# Antibody substitutions at a loop-rich site on a peptidase C39-like protein

This site poses the problem of gripping a surface made largely of loops and small side chains. On the target, a peptidase C39-like domain-containing protein from Erysipelotrichales, an alanine-rich loop offers exposed backbone, while a neighbouring patch mixes nonpolar and polar groups. All structures and binding outcomes here come from computational prediction, not measurement.

Target sequence: MARVLNSYLFPGTSIPSADEPGYHVQTLSPDDHTQDASDTFSRRCVQNIDDGYPVFAAVDLNALYPALAHANHMVIVIGYEKNKDQITSYYIIDPYPPVQDEVHRGLKQFTAQELVRAILVNEEPAYIW

Starting antibody Fv: VH: QVQLKQSDAELVKPGASVKISCKASGYEFTIFLMHWVKQKPEQGLDWIGYIDPNMGEAKYNEKFKDKVTLTADKSSSTASMHLNSLTSEDSAVYFCKREDPYTEYWGQGTTLTVSS VL: DILMTQSHKFMSTSVGDRVSITCKASQDILNTVAWYQQKPGRSPKVLIYSATNRYTGVPDRFTGSGSGTDFTLTISNVQSEDLTDYFCQQQSSYPHTFGVGTKLELK

Numbering is sequential along each chain, and antibody residues are marked VH or VL. Each round is compared with the working design, the best variant up to that point.

## 1. VH I31L and Y102R

VH Ile31 forms a backbone hydrogen bond with target Ala69 and rests against Tyr96. VH Tyr102 contacts target Gln100 and Asp101, hydrogen-bonding to the Gln100 backbone. With I31L and Y102R, the working design is predicted to remain the better binder. The variant has no reliable placement. Altered branching or loss of the ring could be responsible, and neither substitution is kept.

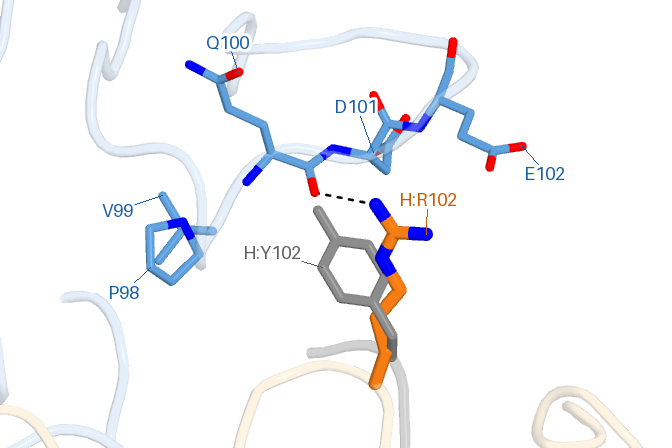
VH Y102R near target Gln100 and Asp101, with the old side chain gray, the new one orange and target residues blue. Here and below, any dashes link polar atoms that lie close in one sampled model; the discussion ignores those that don't recur across predictions.

## 2. VH Y102F and E104A

Y102F removes the hydroxyl from the ring beside target Gln100, while E104A shortens a glutamate with no persistent target contact. The variant is predicted to be a weaker binder. Its position is uncertain, this round cannot separate the two effects, and the pair is dropped.

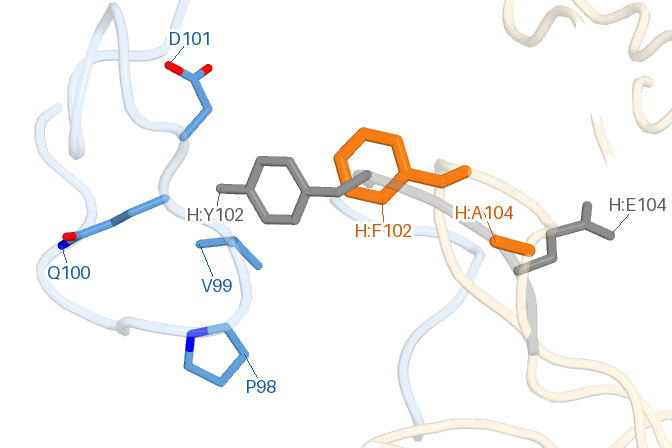
VH Y102F and E104A, laid onto the earlier design's pose, with target Pro98 to Asp101.

## 3. VH F32Y and Y102F

F32Y adds a hydroxyl to the ring touching target Leu68, and Y102F removes one beside Gln100 and Asp101. Together they are a predicted improvement for binding, and both are kept. VH Tyr32 still meets Leu68. VH Phe102 loses the hydrogen bond but adds target Val99 to its contacts. Broader nonpolar contact may help, although neither substitution is isolated.

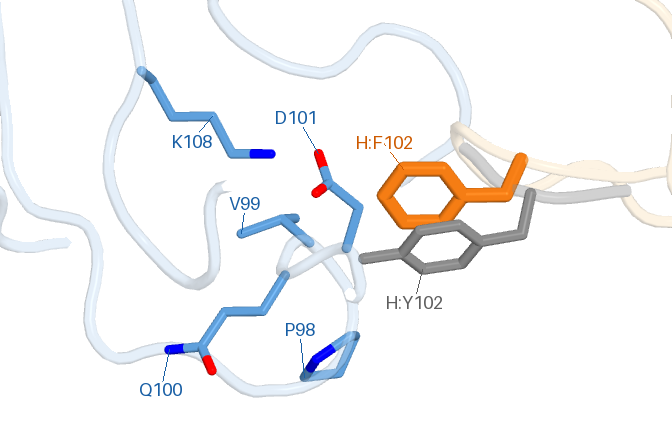
VH Y102F beside target Val99, Gln100 and Asp101.

## 4. VH N54S

N54S replaces the asparagine that hydrogen-bonds to the backbone of target His70. For this variant, the interface is predicted to bind far worse, so VH Asn54 stays. No dependable binding geometry emerges. Serine may be too short to make the same bond.

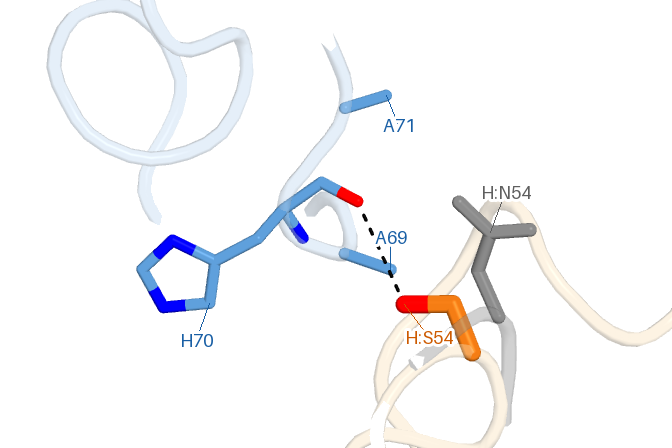
VH N54S near target Ala69, His70 and Ala71.

## 5. VH N54D

N54D turns the same amide, bonded to target His70, into a similarly sized carboxylate. With this substitution, the working design is expected to remain much the better binder and is retained. The variant cannot be placed reliably. Aspartate has the reach but cannot donate a hydrogen bond, which suggests that VH Asn54 donates to a backbone carbonyl.

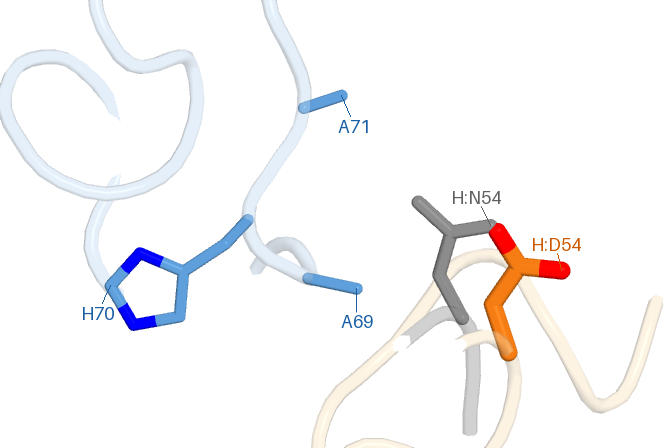
VH N54D beside target Ala69 to Ala71.

## 6. VH L33F, Y50F and D52N

VH Leu33 lies against target Ala67, Leu68 and Ala69, with a backbone hydrogen bond to Ala67. VH Tyr50 grazes target His70, while VH Asp52 touches Ala69 and hydrogen-bonds to the His70 backbone. The L33F, Y50F and D52N variant is a far weaker binder in prediction and is discarded. With no credible pose, crowding by VH Phe33 and altered bonding at VH 52 are only possible causes.

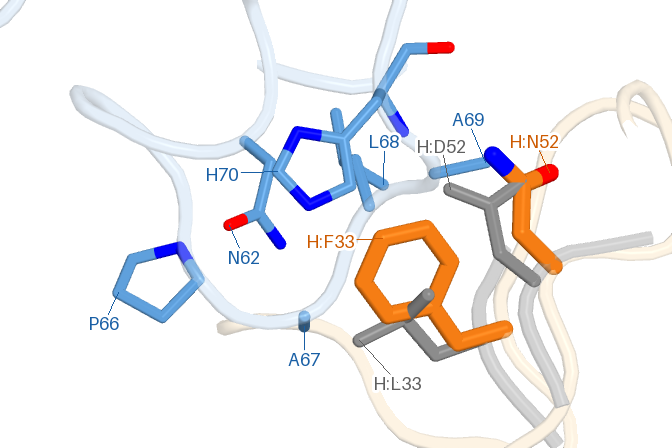
VH L33F and D52N, laid onto the earlier design's pose, with target Pro66 to His70.

## 7. VH L33M

L33M puts an unbranched side chain in place of the leucine against target Ala67 to Ala69. It is a large predicted setback for binding and is not kept. The complex becomes uncertain. Since methionine is also nonpolar, leucine's particular shape probably matters, perhaps by steadying the backbone pairing.

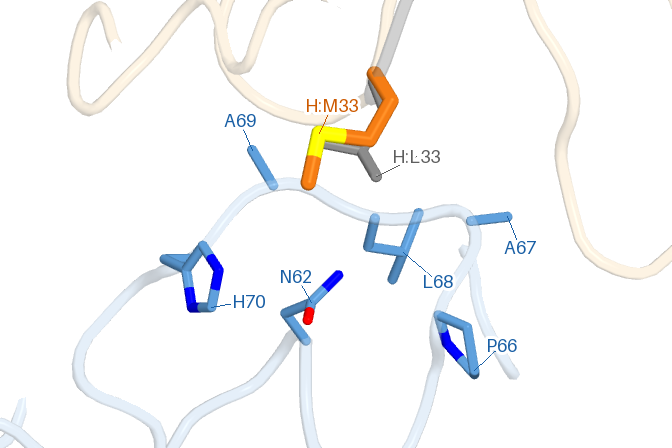
VH L33M near target Ala67, Leu68 and Ala69.

## 8. VH I31V

I31V trims one carbon from VH Ile31, which now contacts target Tyr96 and Pro98 and bonds to Ala69. The modelled interface binds better, and the substitution is carried forward. Valine preserves all these interactions, so the contacts do not explain the gain. Its smaller, still β-branched side chain may fit more easily.

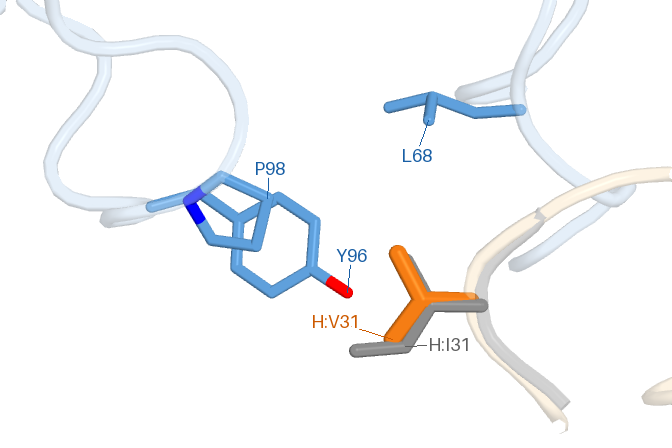
VH I31V with target Leu68, Tyr96 and Pro98.

## 9. VL T32R

T32R places a long, positive side chain where threonine makes no lasting target contact. With it, the working design is predicted to be outperformed, so VL Arg32 is adopted. Arginine makes no lasting contact either, leaving the gain unexplained.

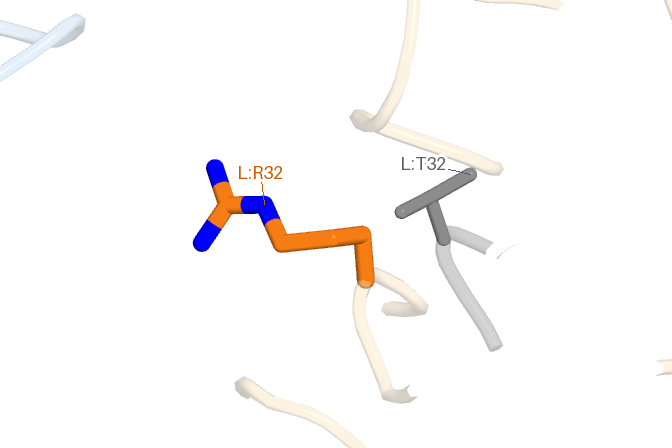
VL T32R, with no target residue close enough to be drawn.

## 10. VH Y32F, M55A and F102Y

Y32F and F102Y restore the original rings against target Leu68 and Val99 to Asp101, respectively. M55A truncates the methionine lying against target His70. This variant is computed to be a much weaker binder and is set aside. VH Phe32 keeps Leu68, but VH Ala55 loses His70 and VH Tyr102 retains only Asp101. Reduced contact at both positions plausibly contributes.

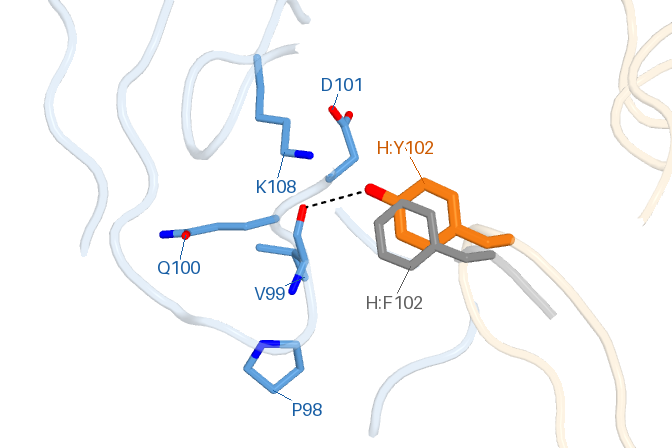
VH F102Y near target Val99, Gln100 and Asp101.

## 11. VH N54L and F102D

N54L replaces the amide bonded to target His70, and F102D replaces the ring against target Val99 to Asp101. The pair is a major predicted setback and is dropped. No trustworthy pose is found. Leucine cannot supply the side-chain hydrogen bond, and aspartate may be repelled by target Asp101.

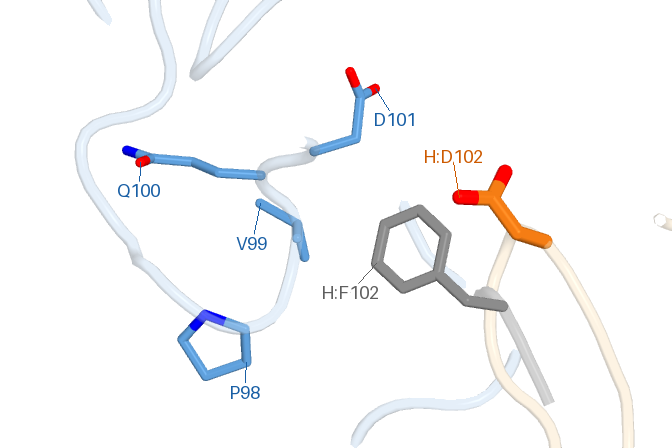
VH F102D with target Pro98 to Asp101.

## 12. VH E104A

E104A, now alone, removes a CDR-H3 carboxylate that has no stable target contact. The interface is predicted to bind far worse, so VH Glu104 stays. Alanine also lacks such contact, and the interface offers no explanation. Glutamate may support the loop's conformation, and its removal may account for round 2.

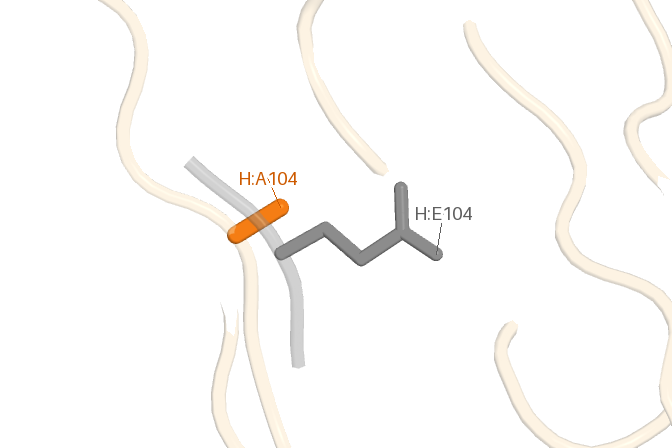
VH E104A, with no target residue near enough to show.

## 13. VH L33I, D52N and F102H

L33I shifts the branch point against target Ala67 to Ala69, D52N neutralizes the group bonded to His70, and F102H makes the ring beside Val99 smaller and more polar. With all three, the working design is predicted to remain far ahead, and none is kept. The variant's placement is unresolved. The loss fits a preference for leucine at VH 33, but any of the three could contribute.

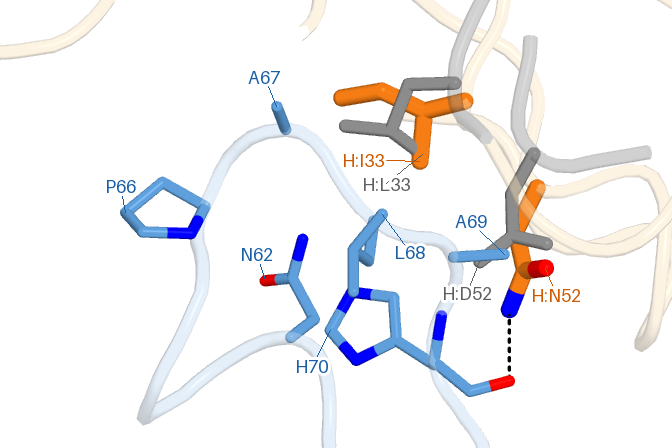
VH L33I and D52N near target Pro66 to His70.

## 14. VH P53I and P101R

P53I and P101R replace prolines that only brush the target, VH Pro53 at Ala69 and VH Pro101 at Ala67 and Pro98. The variant is expected to be a far weaker binder and is discarded. It has no well-defined pose. Both substitutions add bulk and release backbone constraints, which may distort the binding loops.

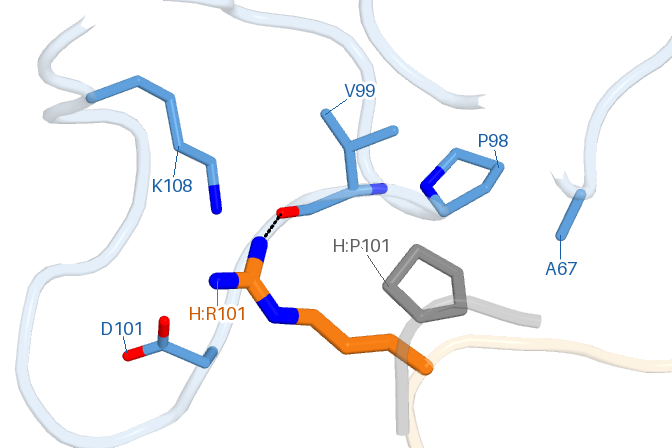
VH P101R near target Ala67, Pro98 and Val99.

## 15. VH P53R

P53R alone replaces the proline in light contact with target Ala69. It is a large predicted setback, and the proline is retained. The docking is again uncertain. Proline probably holds the turn that positions VH Asp52 and Asn54, a role that neither arginine nor isoleucine would readily fill.

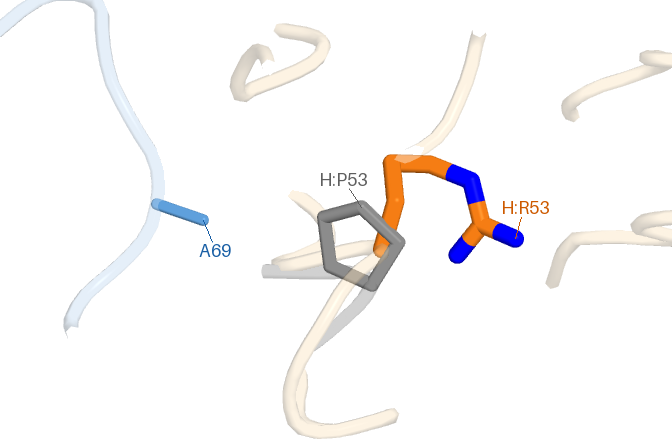
VH P53R beside target Ala69.

## 16. VH M55I, E57K and T103G

M55I introduces branching against target His70. E57K reverses a charge and T103G removes a side chain, both at positions without sustained target contact. The interface is predicted to bind better, and all three are kept. VH Ile55 maintains the His70 contact, while VH Lys57 and Gly103 gain none. The contacts do not explain the improvement, and no single substitution can be credited.

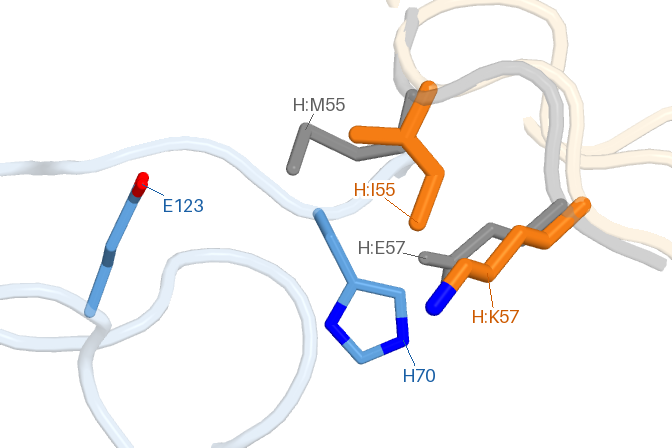
VH M55I and E57K with target His70 and Glu123.

## The resulting design

The best design overall comes from round 16 and carries VH I31V, F32Y, M55I, E57K, Y102F and T103G, plus VL T32R. Its interface is modelled with confidence, and it is predicted to bind far better than the starting antibody.

Final sequence: VH: QVQLKQSDAELVKPGASVKISCKASGYEFTVYLMHWVKQKPEQGLDWIGYIDPNIGKAKYNEKFKDKVTLTADKSSSTASMHLNSLTSEDSAVYFCKREDPFGEYWGQGTTLTVSS VL: DILMTQSHKFMSTSVGDRVSITCKASQDILNRVAWYQQKPGRSPKVLIYSATNRYTGVPDRFTGSGSGTDFTLTISNVQSEDLTDYFCQQQSSYPHTFGVGTKLELK

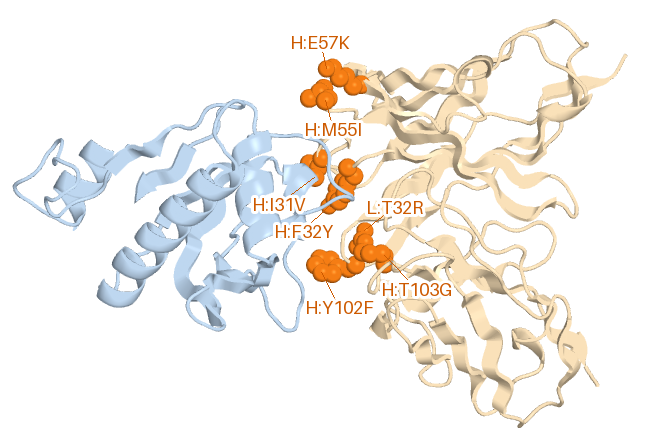
The final complex, with the target pale blue, the antibody pale orange and side chains that differ from the start as orange spheres.

## What the target favors

The predictions favor a binder that pairs with the backbone of target Ala67 to His70. VH 31 and 33 supply main-chain hydrogen bonds, with valine favored at 31 and leucine at 33. VH Asp52 and Asn54 bond to the His70 backbone, and the evidence for keeping the asparagine amide is the more direct.

Around this core, the favored designs place an aromatic ring at VH 32 against target Leu68, a sizeable nonpolar side chain at VH 55 against His70, and phenylalanine at VH 102 against Val99 to Asp101. These preferences rest on combined substitutions. Arginine at VL 32 is also favored, without a direct contact.

The predictions argue against reshaping VH Leu33, replacing VH Asn54 or, less certainly, putting a charge at VH 102. They also favor preserving VH Pro53 and Glu104, which matter despite little or no contact with the target.